# Mutations in a minibinder against a Periconia AA1-like domain-containing protein

Target, an AA1-like domain-containing protein from Periconia, possibly a single domain: MQFLTLATLFAATAIASPLAARSTELVSTSDAVIVRNSDESVASISFTLSLDSTGETTGCTTGADANPDVNDPKFYYCDKKEYFFRYNEQVGYARFKLALVHQTSAFGGLQGNMTIGCNGPLPKVCSQVGKAEATLCSDDSCT

Starting minibinder, 75 residues: DEDEELARRIEEVLRRIFRRLGLSVEVESRIGSEPNRILEVSVHIYERGTRIRFYAEDPRPLLEYLERELREVEQ

Predicted structure:
Amino acid sequence: MQFLTLATLFAATAIASPLAARSTELVSTSDAVIVRNSDESVASISFTLSLDSTGETTGCTTGADANPDVNDPKFYYCDKKEYFFRYNEQVGYARFKLALVHQTSAFGGLQGNMTIGCNGPLPKVCSQVGKAEATLCSDDSCT
Amino acid sequence: DEDEELARRIEEVLRRIFRRLGLSVEVESRIGSEPNRILEVSVHIYERGTRIRFYAEDPRPLLEYLERELREVEQ
Repeated sequence: MQFLTLATLFAATAIASPLAARSTELVSTSDAVIVRNSDESVASISFTLSLDSTGETTGCTTGADANPDVNDPKFYYCDKKEYFFRYNEQVGYARFKLALVHQTSAFGGLQGNMTIGCNGPLPKVCSQVGKAEATLCSDDSCT
Repeated sequence: DEDEELARRIEEVLRRIFRRLGLSVEVESRIGSEPNRILEVSVHIYERGTRIRFYAEDPRPLLEYLERELREVEQ
């Protein structure tokens, strides 16, 4: 009988402790800038991502004129490639929902959602004021 | 393309693994296009009401890992 079972598959996708505890981490985004096209669709997204526990930071960007499309969402690597993000949804005129992933193992990691709110100079540029926070989780409870 | 075929094989291997474990699952996958092709695989496990996710830049190592797990479960 193979002991690499359902529990092992769950453990392989999350670097969970031997106690099978759900893993979490707090992250924040700052200095986010969302640039829009003339039709107000998103042209680019950039921000600084920080891990609260370590103070580690990385820059994250779609790149200019990437035109991320919520109907065909794509992941973008941050400068540190174990972090990547996806633009999922515009939830308000100046509020944008991102999926964030911190890949902590070969095939798995922590994920969660963050909503970034921003201000002018509208309509073309939306710059974040302050910080936004999110919890990333080893299961999908934070998405 | 080749990555989409690998993704379909990953889904099938996952369904077989969970079937051998006696668990009902719904498996979905999505491959991002340019600039970064990241395979995302989601397994919803009905008996537990939970979902697990795999992320792979290259689907082949993930497929090889899962095929090994399937062989171990079948023995």

The target site combines a helical segment around Leu9, a strand surface bearing Phe84 and Val101, and loops carrying Phe75, Tyr77, Phe107 and Asp140. The starting binder presents its sheet and adjoining loops to this surface, with its helices near target Leu6, Leu9 and Phe107. All structures and changes in binding described here are computed, and none is measured.

## R53E+E57F+Y65V

This mutant is expected to reduce affinity relative to the starting design. The model cannot place it reliably, so its contacts are unknown. Binder Glu57 hydrogen-bonds to target Tyr77, which phenylalanine cannot do, and valine may be too short to replace binder Tyr65 against target Leu9 and Phe107.

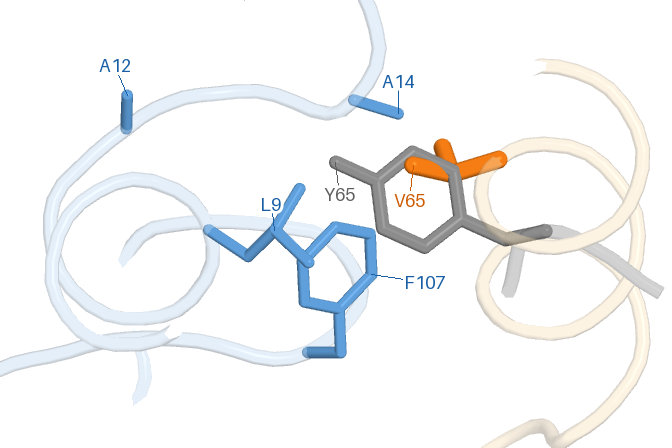
Y65V near target Leu9 and Phe107, with the old side chain gray, the new one orange and target residues blue. Dashes in these pictures mark polar contacts in a single prediction; only those that persist from model to model count as bonds in the text.

## V43F+A56G+L62I

Predicted binding is weaker than for the starting design, and the pose is uncertain. Binder Ala56 and Leu62 both rest against target Phe107; removing a methyl group from one and reshaping the other may loosen that fit.

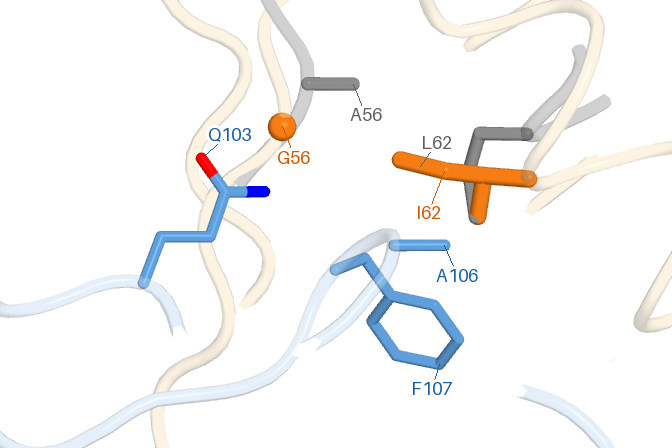
L62I and A56G near target Gln103, Ala106 and Phe107.

## Y55S+E72D+V73I

The mutant scores far below the starting design and has no dependable pose. Binder Tyr55, on the third strand, covers target Phe75, Phe84 and Val101, which serine would probably leave exposed. The other two positions had no lasting target contact.

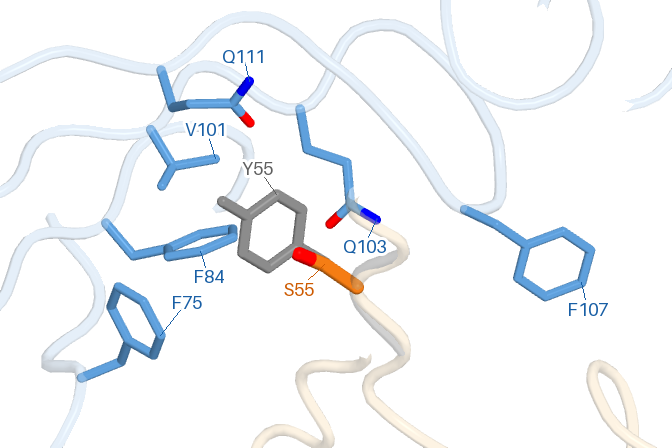
Y55S, laid onto the earlier pose, with target Phe75, Phe84 and Val101.

## E34L+P61S+L66R

The predicted effect is negative, again without a trustworthy pose. Binder Pro61 lay against target Phe107 and Leu66 grazed target Leu9, so polar replacements may suit these greasy neighbours poorly. Binder Glu34 bonded to target Lys74 through its backbone, which leucine could also do.

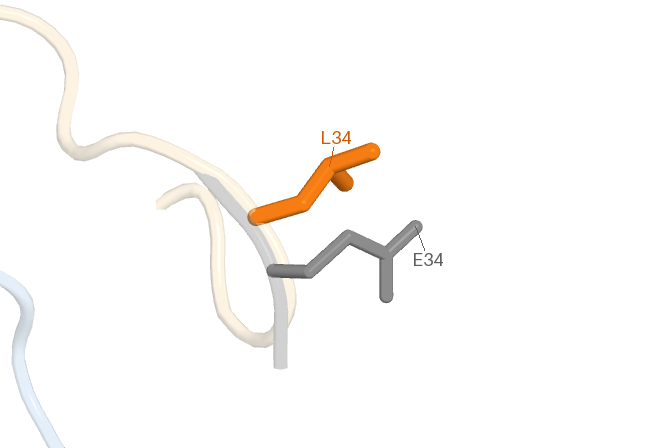
E34L, with no target residue close enough to be drawn.

## I31L+R53S+Y55W

This combination is expected to enhance affinity greatly and becomes the best design so far. Binder Trp55 keeps the tyrosine's contacts with target Phe75, Phe84 and Val101 and its backbone bonds to Gln103 and Phe107. It trades a hydrogen bond to target Gln111 for packing against that residue, Gly108 and Gly109, suggesting that the larger ring fills the site better.

Binder Ser53 touches the target only lightly, and Leu31 makes no consistent contact. The pose shifts, bringing binder Thr50 against target Asp139 and giving binder Arg51 backbone bonds to target Asp140. All three mutations are carried forward.

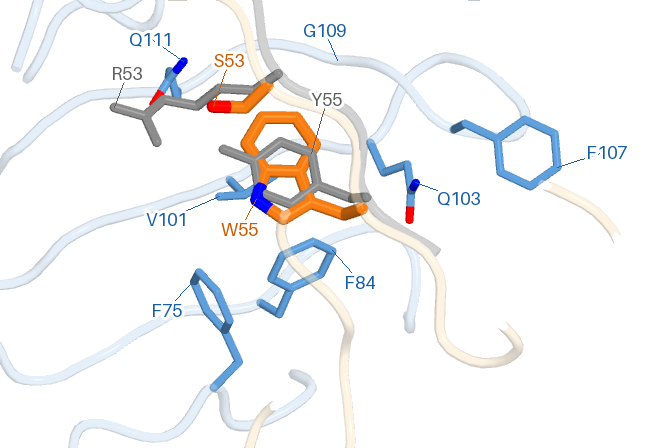
Y55W and R53S with target Phe75, Phe84, Val101, Phe107 and Gln111.

## T50I+E69Q+E72R

Predicted binding is about level with the best design so far, and the mutations are not kept. Binder Ile50 meets target Asp139 as threonine did. On the second helix, Gln69 settles against target Leu9 and Arg72 brushes target Thr8, without evident net benefit.

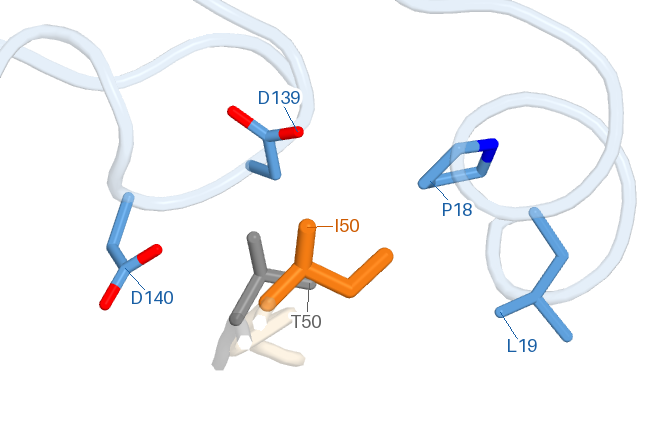
T50I near target Pro18, Leu19, Asp139 and Asp140.

## I38F+R48K+Y65I

The model sees little change in affinity, so the best design so far stands. Binder Phe38 retains the contacts with target Phe75, Tyr77 and Phe84, and Ile65 still reaches target Phe107, suggesting that both sites accept other hydrophobic shapes. Binder Ser33 gains a backbone bond to target Asp72, while binder Glu40 loses its salt bridge to target Arg86.

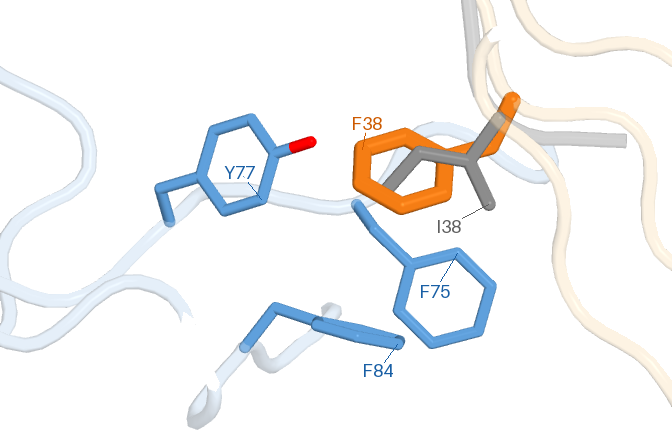
I38F with target Phe75, Tyr77 and Phe84.

## R48M+W55S+Y65Q

This mutant is far less likely to bind, by the model, than the best design so far, and its placement is unresolved. Serine again removes the ring at binder position 55, the likeliest cause, although Y65Q also takes an aromatic partner from target Phe107.

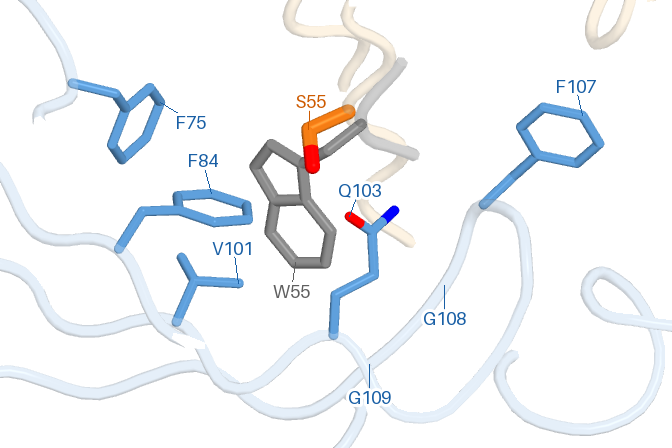
W55S, laid onto the earlier pose, with target Phe75, Phe84, Val101 and Phe107.

## R30D+I38Y+E40Y

Predicted binding is much weaker, with no reliable complex. R30D removes a positive charge near target Arg86, but E40Y removes the salt bridge to it. Tyrosines at binder positions 38 and 40 may also crowd each other around target Phe75.

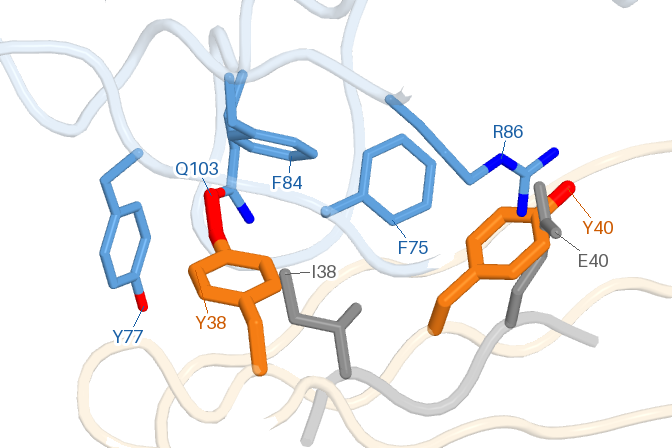
I38Y and E40Y near target Phe75, Tyr77, Phe84 and Arg86.

## S53T+E57Q+P61S

The mutant scores below the best design so far. Binder Thr53 adds a hydrogen bond to target Gln111, and Gln57 adds bonds to target Gln103 and the Lys81 backbone. However, the pose shifts, and binder Thr50 and Arg51 lose their packing and backbone bonds at target Asp139 and Asp140, which may outweigh those gains.

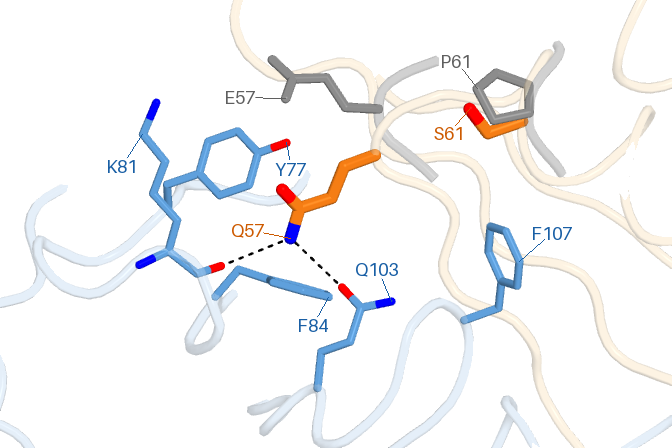
E57Q and P61S near target Tyr77, Lys81, Gln103 and Phe107.

## L21A+E34P+R51F

These mutations are expected to reduce affinity. Binder Ala21 still touches target Leu6 but no longer reaches Phe10, and Pro34, which has no amide hydrogen, loses the backbone bond to target Lys74. Binder Phe51 preserves the backbone bonds to target Asp140, though it offers that acid no complementary charge.

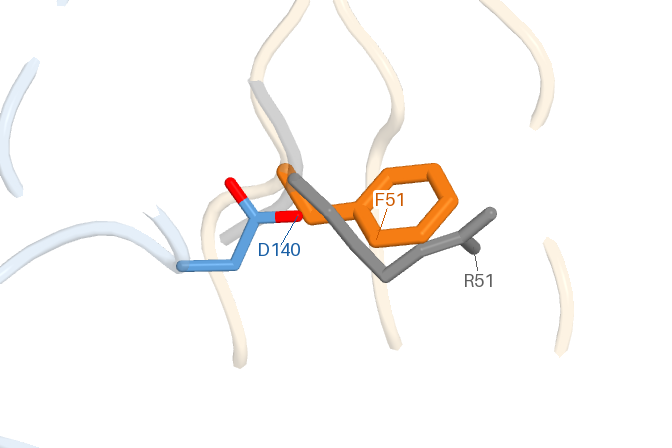
R51F beside target Asp140.

## S24T+S53V+W55Y

The predicted effect is strongly negative. Binder Tyr55 regains its hydrogen bond to target Gln111 but gives up Gly108 and Gly109. The pose shifts, and binder Thr50 and Arg51 lose the packing and backbone bonds that arrived with tryptophan. This supports a role for the larger ring, although binder Val53, now against target Gln111, could also contribute.

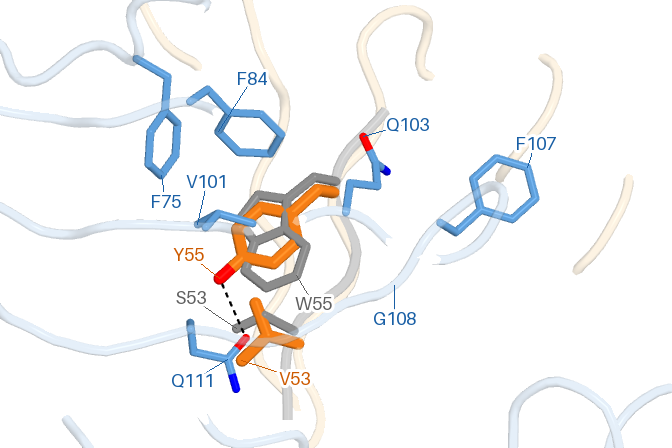
W55Y and S53V with target Phe75, Phe84, Gly108 and Gln111.

## I38V+I52L+E69R

By the model, this mutant is less likely to bind than the best design so far. The shorter binder Val38 no longer reaches target Phe84, and Leu52 moves from target Asp139 to Pro18 in a shifted pose. Binder Arg69 gains contact with target Leu9, apparently too little to compensate.

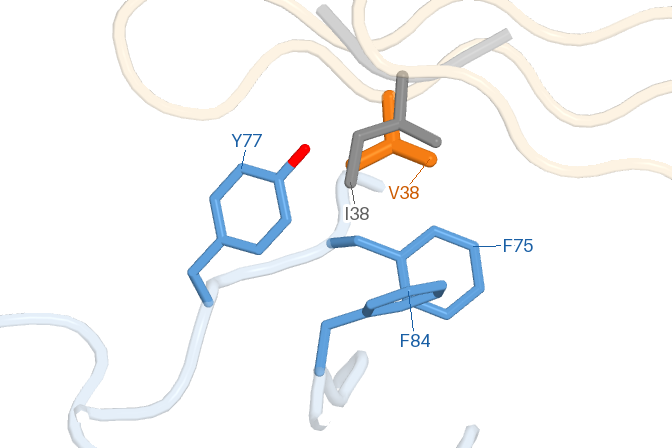
I38V with target Phe75, Tyr77 and Phe84.

## P61A+E69Q+E72R

Predicted binding is stronger, and all three mutations are carried forward in a new best design so far. Binder Ala61 stays against target Phe107, Gln69 lies along target Leu9 and Phe10, and Arg72 reaches Leu9. Binder Ser33 gains backbone bonds to target Asp72 and Lys74, while Asn36 loses its hold on target Phe75 and Tyr77.

Removing acids beside a hydrophobic helix plausibly helps. Yet E69Q+E72R made no difference alongside T50I, so the gain may depend on the combination.

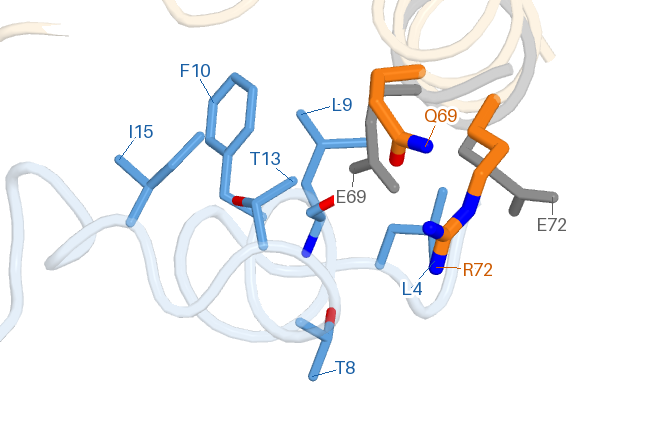
E69Q and E72R near target Thr8, Leu9, Phe10 and Thr13.

## I45L+F54I+Q69S

The predicted effect is roughly neutral, and the mutant is not retained. Binder Leu45 leaves target Pro18, and Ile54 touches target Phe107 in place of Ile15. Binder Ser69 loses target Phe10 but hydrogen-bonds to the Leu9 backbone, so gains and losses may cancel.

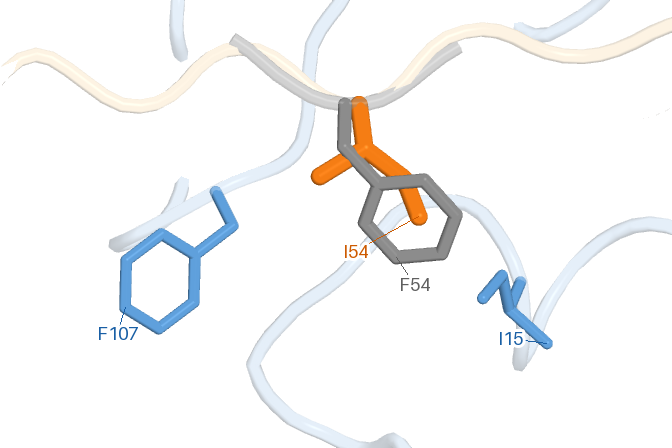
F54I with target Ile15 and Phe107.

## G32S+I52V+E74R

This mutant scores below the best design so far. Binder Ser32 bonds to the target Phe75 backbone and Val52 meets target Ile15 and Asp139, but binder Ser33 loses its bonds to target Asp72. Glycine at binder position 32 may permit a loop shape that serine disfavors.

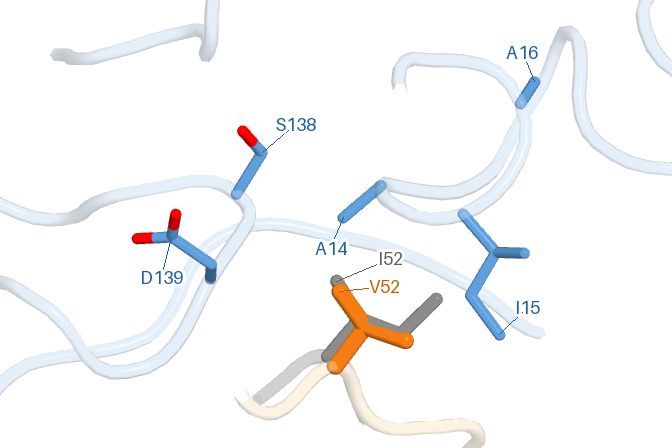
I52V near target Ile15, Ser138 and Asp139.

## W55Q+A61L+L62W

A large reduction in affinity is expected, and no pose can be trusted. Glutamine at binder position 55 lacks the ring that covered the target's hydrophobic patch, while bulkier residues at 61 and 62 may crowd target Phe107.

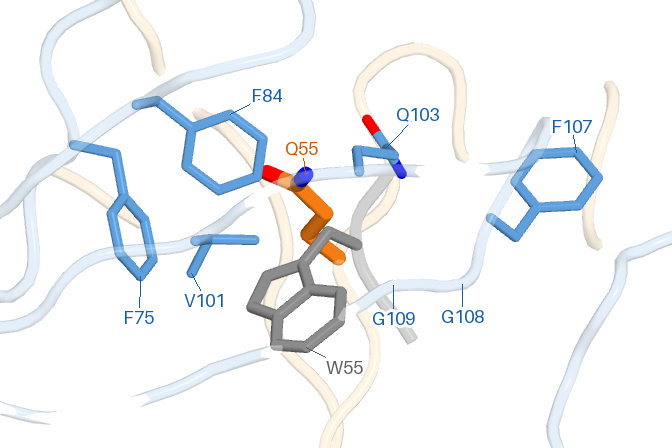
W55Q, laid onto the earlier pose, with target Phe75, Phe84, Val101 and Phe107.

## L21V+L62H+Q69F

The mutant scores far below the best design so far, with its position on the target uncertain. Binder Leu21, Leu62 and Gln69 contacted target Leu6, Phe107 and the Leu9–Phe10 pair, respectively. Polar histidine may be a poor substitute for Leu62, but the effects cannot be separated.

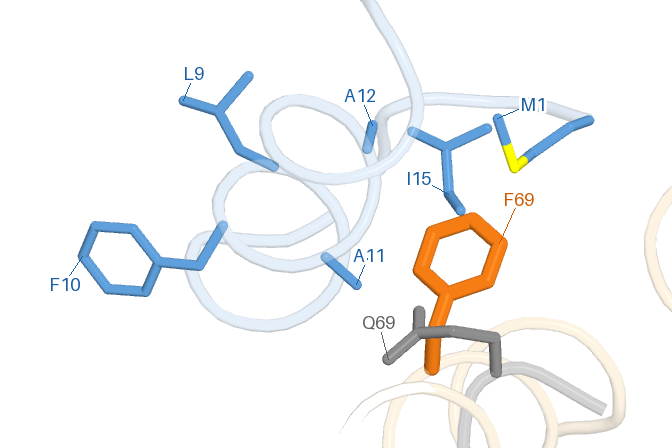
Q69F near target Leu9, Phe10 and Ile15.

## N36Y+R48V+Q69M

Predicted affinity falls sharply. Binder Tyr36 gains contact with target Phe75, Tyr76 and Tyr77, but binder Ser33 and Pro35 lose their backbone bonds to the same loop. Binder Val48 abandons the arginine's contacts with target Pro18 and Leu19, and Met69 keeps target Phe10 but loses Leu9. These scattered losses probably outweigh the added aromatic packing.

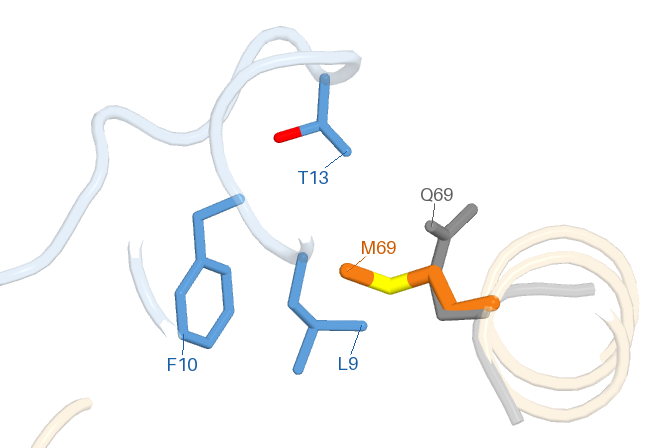
Q69M with target Leu9, Phe10 and Thr13.

## The final design and the target's preferences

The best design overall carries I31L+R53S+Y55W+P61A+E69Q+E72R. It has a confidently modelled interface and far stronger predicted binding than the starting design.

Final sequence: DEDEELARRIEEVLRRIFRRLGLSVEVESRLGSEPNRILEVSVHIYERGTRISFWAEDPRALLEYLERQLRRVEQ

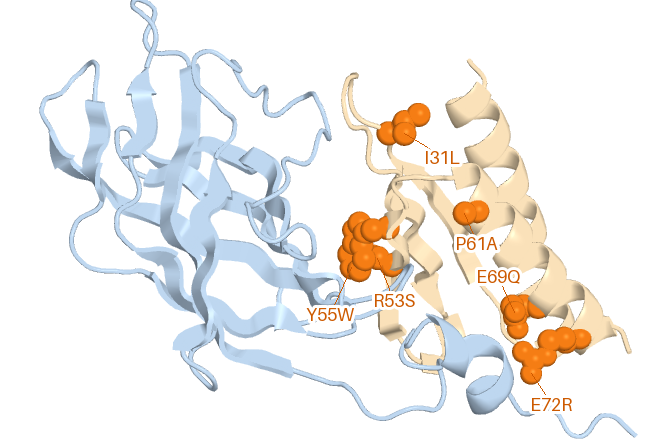
The final complex, with the target pale blue, the binder pale orange and side chains that differ from the start as orange spheres.

Because mutations were always tested together, single-residue preferences remain inferences. The predictions most clearly favor tryptophan at binder position 55, spanning target Phe75, Phe84, Val101 and Gly108–Gly109. Beside it, binder position 38 suits a hydrophobic residue that reaches target Phe84, such as isoleucine or phenylalanine. Target Phe107 is best served by binder Ala56, Ala61, Leu62 and a sizeable hydrophobic side chain at 65.

At the edges, the predictions favor binder Gln69 and Arg72 against target Leu9, in combination with Ala61, and binder Leu21 against target Leu6. They also favor keeping binder Arg48 at target Pro18, binder Arg51 at target Asp140, and the binder loop from Gly32 to Pro35 bonded to target Asp72 and Lys74. They argue against small or polar residues at binder position 55, substitutions at Leu62, and new contacts gained at the cost of existing backbone hydrogen bonds.